# Substitutions in a minibinder against a TfoX C-terminal domain protein

The site on this target, a TfoX C-terminal domain-containing protein from Rhodobacterales, posed a problem of mixed chemistry. Methionine, isoleucine and aromatic side chains lay among charged and polar ones, so a binder had to cover greasy surface without stranding polar groups away from water. All structures and outcomes here were computed, and none was tested by experiment.

Target sequence: MDNDSPLSALRNLGPAMEQAFARVGIETVGELRDLGTDAAYARLLQNGSRPHFIAFYVIEMALQGRPWNDCKGDEKAALRVRFDTLKSRNTDPDTDAFEAMMNAIGVIER

Starting binder, 73 residues in three helices: MSEAELRRMLEMVIEEAAKGLEDFKAMAEGNPGLQAILEEKRELYEEAKRAIRRGDLNGTYNAMKAFRDKPNN

Folding the sequences together gives this model.
């Protein structure tokens, strides 16, 4: 795959993801490869993208040239650790109101 | 927590879930695999809305717990 190719040339990535990366200055396969998944995803989080684990591993699998649904088992668990680290560094805890409220309700229930 | 307070919190949870769905929908555009996950999450969101309309607060919570536990949580 040519380093000058648009991100849409990678499998797993759709137009919305391509557009999100373009807004943070990542427009080519080569640019995404040079940054790597973690740095690229961190930029998305720093620019207002909500954290979604599947979006993270879709990017990683795309760079590996693999379908996103090959991500399973121990490999998926390792990617979860990387994603959770990025999330904790790059998102304001207050922007995860859904989780906070669900946890509060769950504590009261049990 | 009173039943009225629990209902109010669950209504806020549903509002946040709606925002998460819109964000996920944008992300999933052009990706059939992610669209399938979006549809599963949408069904749980609608189930929560039906449950809270009938006053079933346990059903509302359980639907939102399942919504949270889908792969992108």
């Amino acid at each position: 795959m040519d380093n000058d190719s648009p991100l849409s040339a990678l499998r797993n990535l759709g137009p919305a993801m391509e557009q999100a990366f373009a807004r943070v200055g990542i427009e080519t396969v080569g640019e995404l490869r040079d940054l790597g998944t973690d740095a690229a995803y961190a930029r998305l989080l720093q620019n207002g993208s909500r954290p979604h684990f599947i979006a993270f591993y879709v990017i990683e699998m795309a760079l590996q040239g693999r379908p996103w649904n090959d991500c399973k088992g121990d490999e998926k668990a390792a990617l979860r650790v990387r994603f959770d680290t990025l999330k904790s560094r790059n998102t304001d805890p207050d922007t995860d109101a859904f989780e906070a409220m669900m946890n509060a309700i769950g504590v009261i229930e049990r | 927590m009173s039943e009225a307070e629990l209902r109010r919190m669950l209504e806020m949870v549903i509002e946040e879930a709606a925002k998460g769905l819109e964000d996920f929908k944008a992300m999933a555009e052009g990706n059939p695999g992610l669209q399938a996950i979006l549809e599963e999450k949408r069904e749980l969101y609608e189930e929560a809305k039906r449950a809270i309309r009938r006053g079933d607060l346990n059903g509302t919570y359980n639907a939102m717990k399942a919504f949270r536990d889908k792969p992108n949580n």

In the starting model, binder helices 1 and 3 lay against target F98, M101, M102 and I105. The later turns of helix 1 reached target R50, H52 and M17, while helix 2 met target I54 and W68. Each trial modified the best design so far, called the incumbent, and was compared with it.

1. The predicted affinity conferred by R68E roughly equalled that of the incumbent. In helix 3, binder R68 had rested on target F98 and E99, forming a salt bridge with E99 and a hydrogen bond to N103. Glutamate kept only the F98 contact and placed like charges together. Binder K65 gained target M102, while binder N72 lost target I54. The salt bridge apparently contributed little, and the starting design stayed.

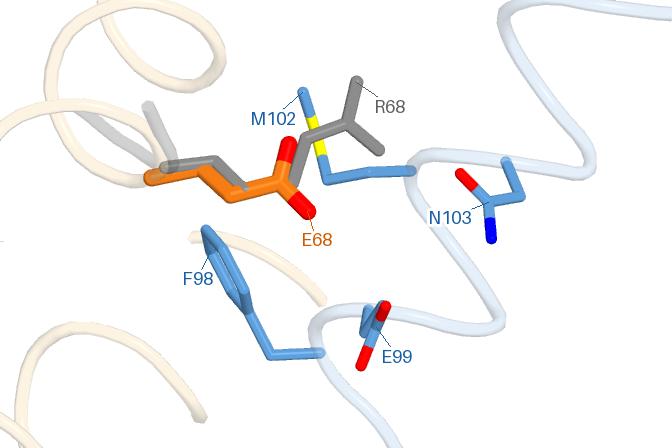
Binder R68E, with the old side chain in gray, the new one in orange, and target F98, E99, M102 and N103 in blue. Here and below, any dashes link polar atoms that lie close in one sampled model; only those that persist from model to model count as bonds in the text.

2. Versus the incumbent, V13L+E29L+N58Y was predicted to bind worse and was dropped. Binder V13, in helix 1, had nestled among target F98, M101 and M102, whereas binder E29 in a loop and N58 in helix 3 only grazed the target. The variant could not be placed reliably. Leucine may have crowded the space that valine filled, but the three substitutions were not separated.

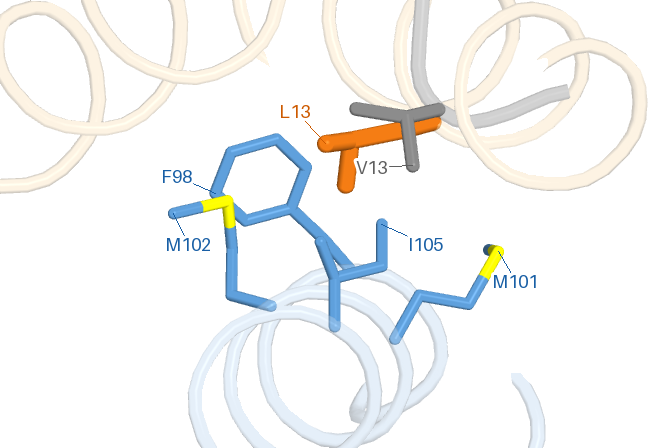
Binder V13L with target F98, M101, M102 and I105.

3. The binder bearing R68W was modelled to stick about as well as the incumbent, which was retained. Tryptophan traded the arginine's polar bonds for contact across target F98, E99 and M102. The binder's tail gained target R80 and K76 and lost I54. With positive, negative and aromatic residues faring alike, binder position 68 seemed tolerant.

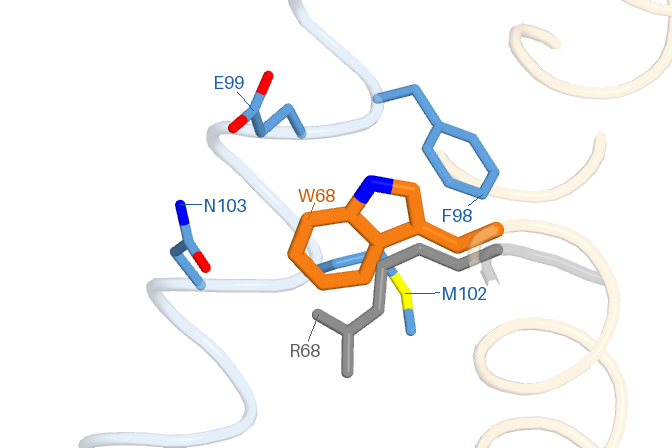
Binder R68W beside target F98, E99, M102 and N103.

4. The M27F+N31D+P71F variant, modelled with the target, was seemingly a stronger binder and became the incumbent. In helix 1, binder F27 kept methionine's contacts with target M17 and A55 and exchanged H52 for V58. Binder loop residue 31 gave up a hydrogen bond to the backbone of target N12 to lie against target W68 and hydrogen-bond with it. Binder F71, in helix 3, remained as peripheral as the proline.

Elsewhere, binder L34 gained target W68, while binder A17, D23 and N72 lost contacts. A phenyl ring suits a nonpolar patch and a carboxylate can pair with an indole NH, so either might have helped, though neither was isolated.

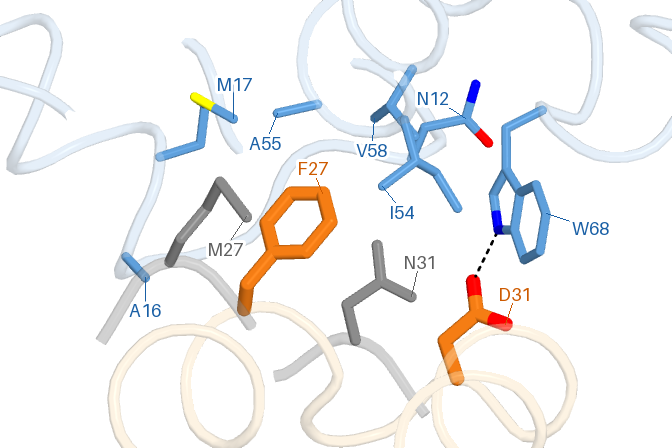
Binder M27F+N31D with target N12, M17, A55, V58 and W68.

5. Predicted binding after N73H was about the same, and the incumbent stood. The binder's terminal asparagine had only brushed target F53. Histidine made a backbone hydrogen bond to target Y57, while binder Y61 lost target G106. Such a bond at a chain end may do little more than replace one to water.

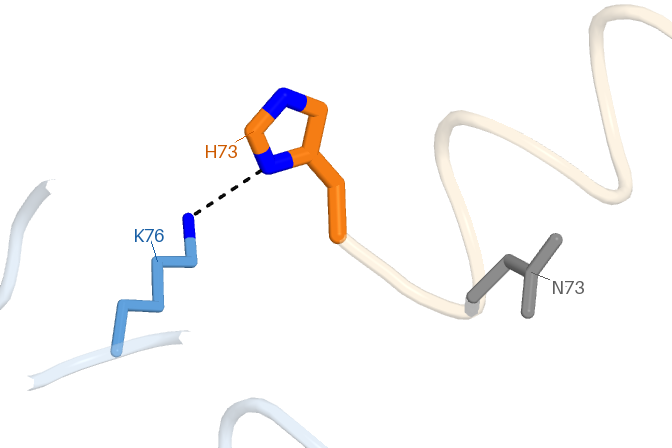
Binder N73H near target K76, with the old binder overlaid on the new pose.

6. The computed affinity conferred by M9I+V13L+G33I trailed the incumbent's by a wide margin, and the set was discarded. Binder M9, in helix 1, had covered target M101 and I105, next to the patch held by binder V13. Binder G33, in helix 2, had scarcely met target W68. No dependable complex emerged. V13L had now featured in two losses, although a branched residue at 9 or added bulk at 33 could also have been responsible.

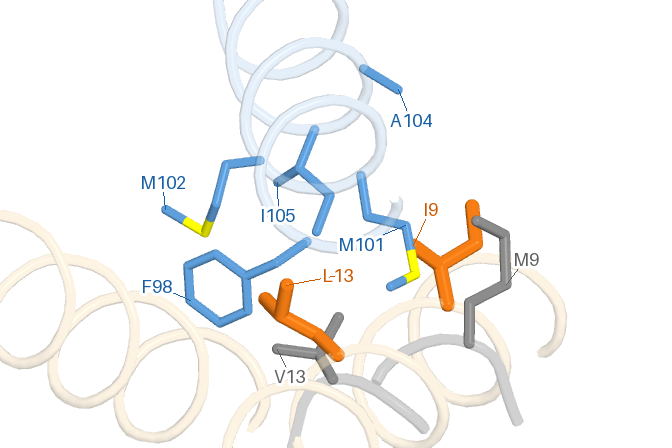
Binder M9I+V13L with target F98, M101, M102, A104 and I105.

7. Versus the incumbent, E16Q+D23L+L34I was expected to bind worse and was not kept. In helix 1, binder E16 had formed a salt bridge with target R50 and touched A97 and F98, and binder D23 lay near the same arginine. Binder L34, in helix 2, had contacted target I54 and W68. The variant's placement was uncertain. Removing two negative charges near an arginine was a plausible cost, as was reshaping residue 34.

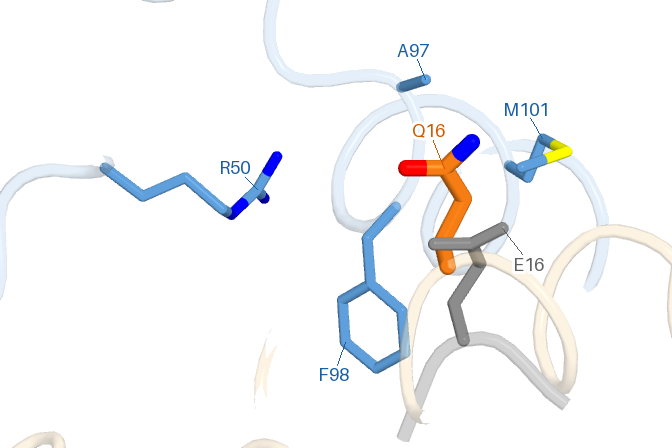
Binder E16Q with target R50, A97, F98 and M101.

8. The binder bearing K25E+F71L+N73P was predicted to hold on about as well as the incumbent, so none was adopted. Binder residue 25, in helix 1, had no lasting target contact with either charge. Binder L71 lost the ring's glancing contacts, P73 merely skimmed target K76, and binder D23 settled against target R50. The substituted positions probably had little to lose in this pose.

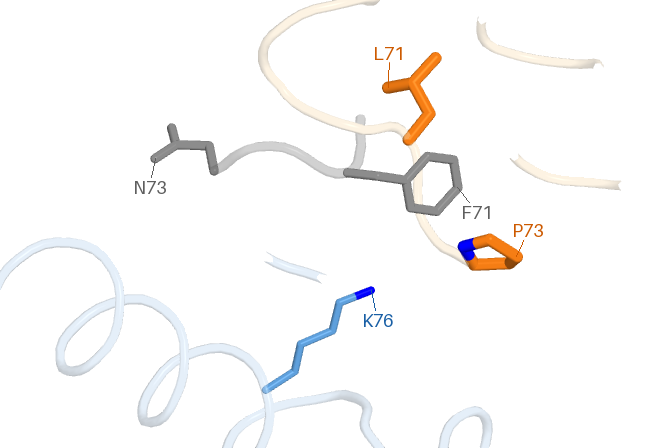
Binder F71L+N73P with target K76, the old binder superimposed on the new pose.

9. The Y61L variant, modelled in the complex, seemed no different as a binder, and tyrosine stayed. From helix 3, binder Y61 had spanned target M102, I105, G106 and E109, of which leucine reached only I105. Binder K65 picked up target M102 and binder D23 met target R50, while binder R68 lost its salt bridge. A smaller hydrophobe apparently sufficed, perhaps because a neighbour took over part of the surface.

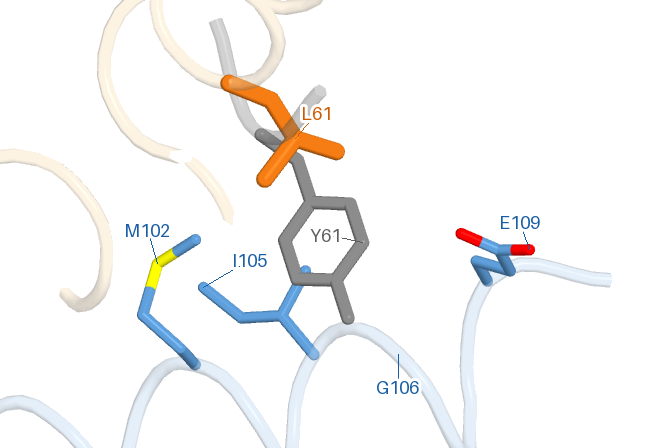
Binder Y61L beside target M102, I105, G106 and E109.

10. Computed binding after R50E+N73M was essentially unchanged, and so was the incumbent. The binder's own R50, in helix 2, made no persistent target contact, nor did its replacement. Binder M73 formed backbone hydrogen bonds to target Y57 and K76, binder N72 bonded to target R80, and binder D23 touched target R50. Extra hydrogen bonds at the tail again brought no evident benefit.

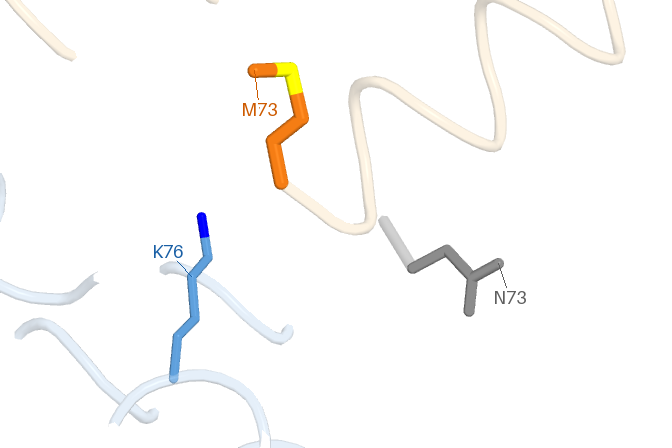
Binder N73M near target K76, with the old binder overlaid on the new pose.

11. The predicted affinity conferred by G20I exceeded that of the incumbent, and the substitution was carried forward. Binder G20, in helix 1, had offered the target no side chain. Isoleucine reached both the ring of target F98 and target R50, whose methylene groups can pack against a hydrophobe. As the only substitution, it earned the credit. It probably filled a gap, and replacing glycine may also have steadied the helix.

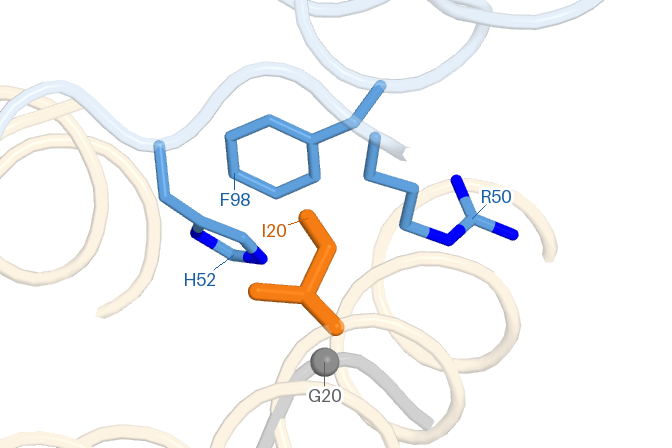
Binder G20I with target R50, H52 and F98.

12. Versus the incumbent, L10K+V13G+D31L was predicted to bind far worse and was rejected. In helix 1, binder L10 had leaned on target I105, and binder V13 on target F98, M101 and M102. Binder D31 had hydrogen-bonded to target W68. The variant had no trustworthy pose, but each substitution carried a likely cost: a charge against nonpolar surface, a cavity, or a lost hydrogen bond.

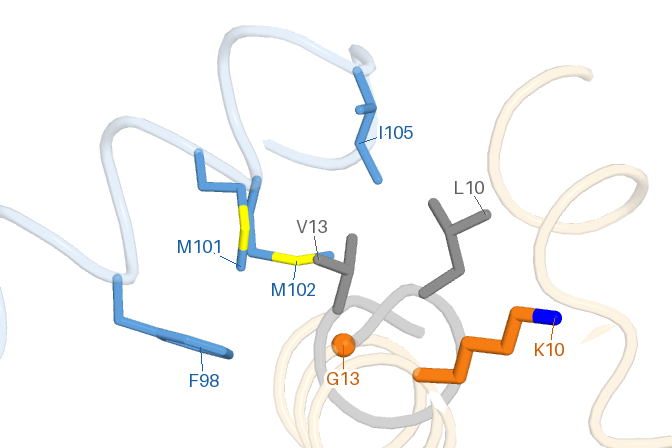
Binder L10K+V13G with target F98, M101, M102 and I105.

13. The binder bearing G33D was computed to stick about as well as the incumbent and was set aside. Where glycine had hardly reached target W68, aspartate lay against it and hydrogen-bonded to target N69. The cost of stripping water from the carboxylate may have cancelled what those contacts offered.

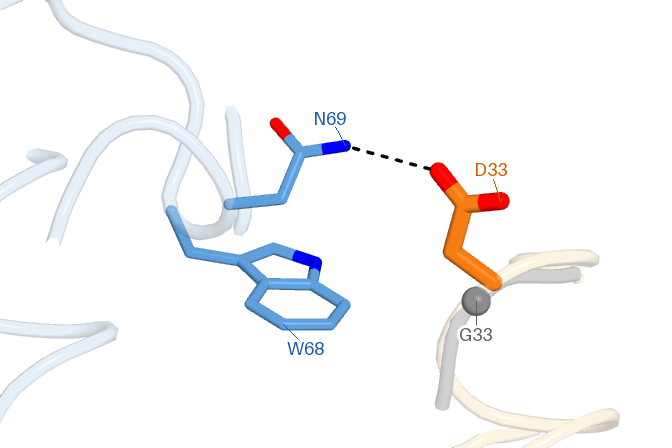
Binder G33D beside target W68 and N69.

14. The K41L+N73Q variant, modelled with the target, appeared a far stronger binder and became the incumbent. Binder residue 41, in helix 2, had no stable target contact before or after. Binder residue 73, previously free of the target, now rested on target I54 and made backbone hydrogen bonds to Y57 and K76. Binder D23 exchanged a hydrogen bond to target H52 for a salt bridge with target R50. Binder F27 and R68 gained target H52 and M102 respectively, and binder L34 lost target I54.

Methionine at 73 had made the same backbone bonds without benefit, so those alone were an unlikely explanation. Glutamine's packing may have mattered, or leucine may have stabilized the helical bundle.

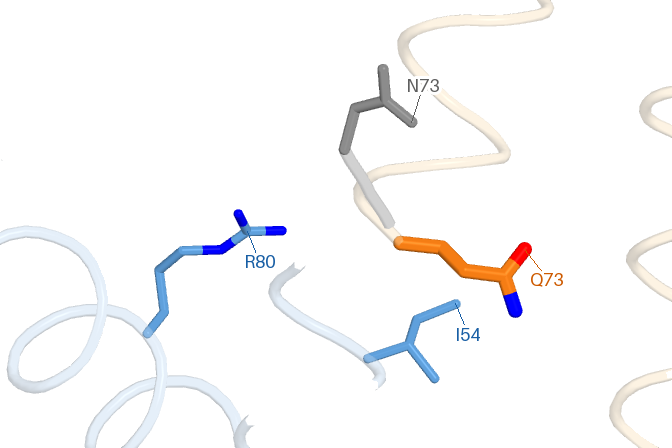
Binder N73Q with target I54 and R80, the old binder superimposed on the new pose.

15. Predicted binding after I37V+F71L was much weaker, and the incumbent stayed. Binder F71 had by now come to lie on target R50 and H52, and leucine kept only H52. In helix 2, binder V37 lost isoleucine's faint contact with target W68, while binder F24 gained target I54. F71L had been tolerated in trial 8, so the ring may have mattered only once it was engaged, though the valine could also have contributed.

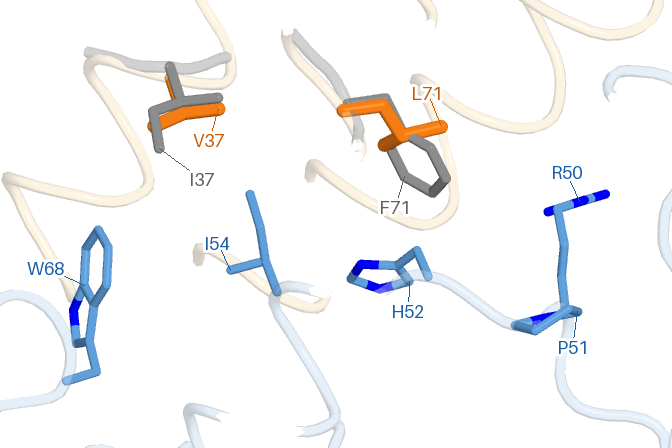
Binder I37V+F71L with target R50, P51, H52, I54 and W68.

16. The modelled affinity conferred by F24R+F27M+F67Y fell far below the incumbent's, and all three phenylalanines were retained. Binder F24, in helix 1, had touched target H52, and binder F27 had covered target M17, H52, I54, A55 and V58. Binder F67, in helix 3, had met target F98. The variant found no reliable placement. A positive charge near target R50, reduced coverage at 27 or a buried hydroxyl at 67 might each have hurt.

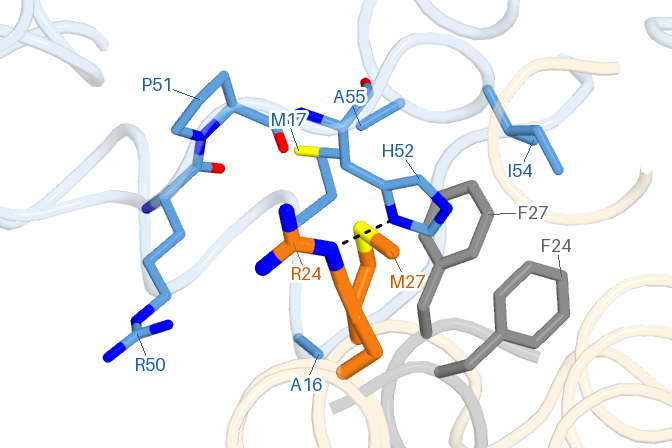
Binder F24R+F27M with target M17, R50, H52, I54 and A55.

17. Versus the incumbent, F71P+Q73P was computed to bind far worse and was dropped. Binder P71 kept target H52 and gained a main-chain hydrogen bond with target I54, but lost target R50. Binder P73 retained only fleeting contacts. Binder N72 bonded to the backbone of target F53, and binder R68 left target M102. The new bonds apparently could not replace the ring and the former tail contacts.

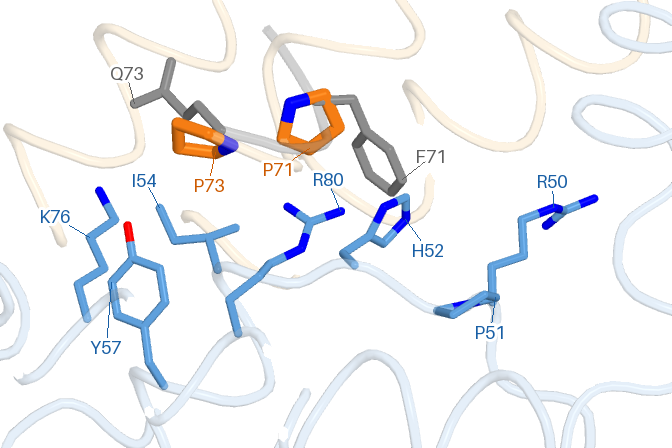
Binder F71P+Q73P with target R50, H52, I54, Y57, K76 and R80.

18. The binder bearing F27M+Q73P was predicted to stick far less well than the incumbent and was not adopted. Binder M27 kept target M17, H52 and A55 but lost I54 and V58. Binder P73 still touched target I54, without the backbone bonds to Y57 and K76. New contacts from binder F24, Y61 and N72 did not compensate. Reduced coverage at 27 and proline's constrained backbone were both plausible causes.

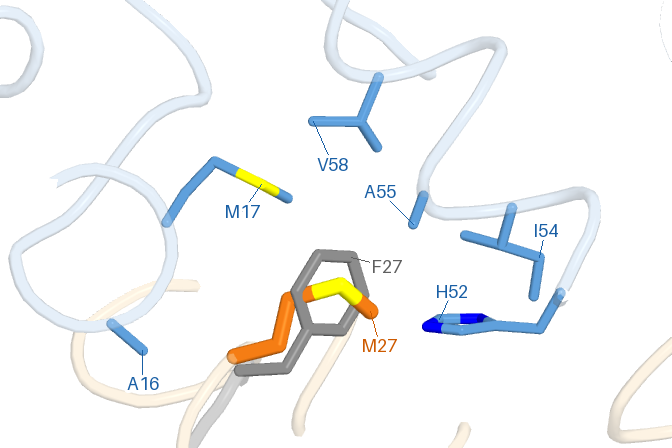
Binder F27M with target A16, M17, H52, I54, A55 and V58.

The best design overall came from trial 14. It carried G20I+M27F+N31D+K41L+P71F+N73Q, had a confidently modelled interface, and was predicted to bind far better than the start.

Final binder: MSEAELRRMLEMVIEEAAKILEDFKAFAEGDPGLQAILEELRELYEEAKRAIRRGDLNGTYNAMKAFRDKFNQ

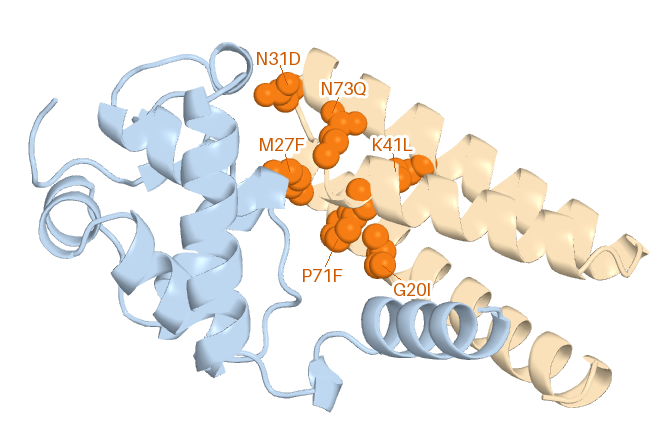
The final complex, with the target in pale blue, the binder in pale orange, and side chains that differ from the start as orange spheres.

The predictions favored a nonpolar helical face over target F98, M101, M102 and I105, supplied by binder M9, L10, V13 and F67. Isoleucine at binder position 20 extended that face to target R50 and was the only gain traced to a single substitution. The favored designs also had phenylalanines at binder 24, 27 and 71 around target H52, acidic residues at binder 16 and 23 near target R50, aspartate at binder 31 against target W68, and binder L41 together with Q73. Those preferences rested on grouped substitutions.

Binder positions 61 and 68 tolerated the replacements tried, and added hydrogen bonds at 33 or the tail did not by themselves improve predicted binding. The predictions disfavored combinations that resized binder V13, put charge into the nonpolar face, removed the acids near target R50, replaced engaged aromatic rings, or placed proline at 73 once the tail had docked.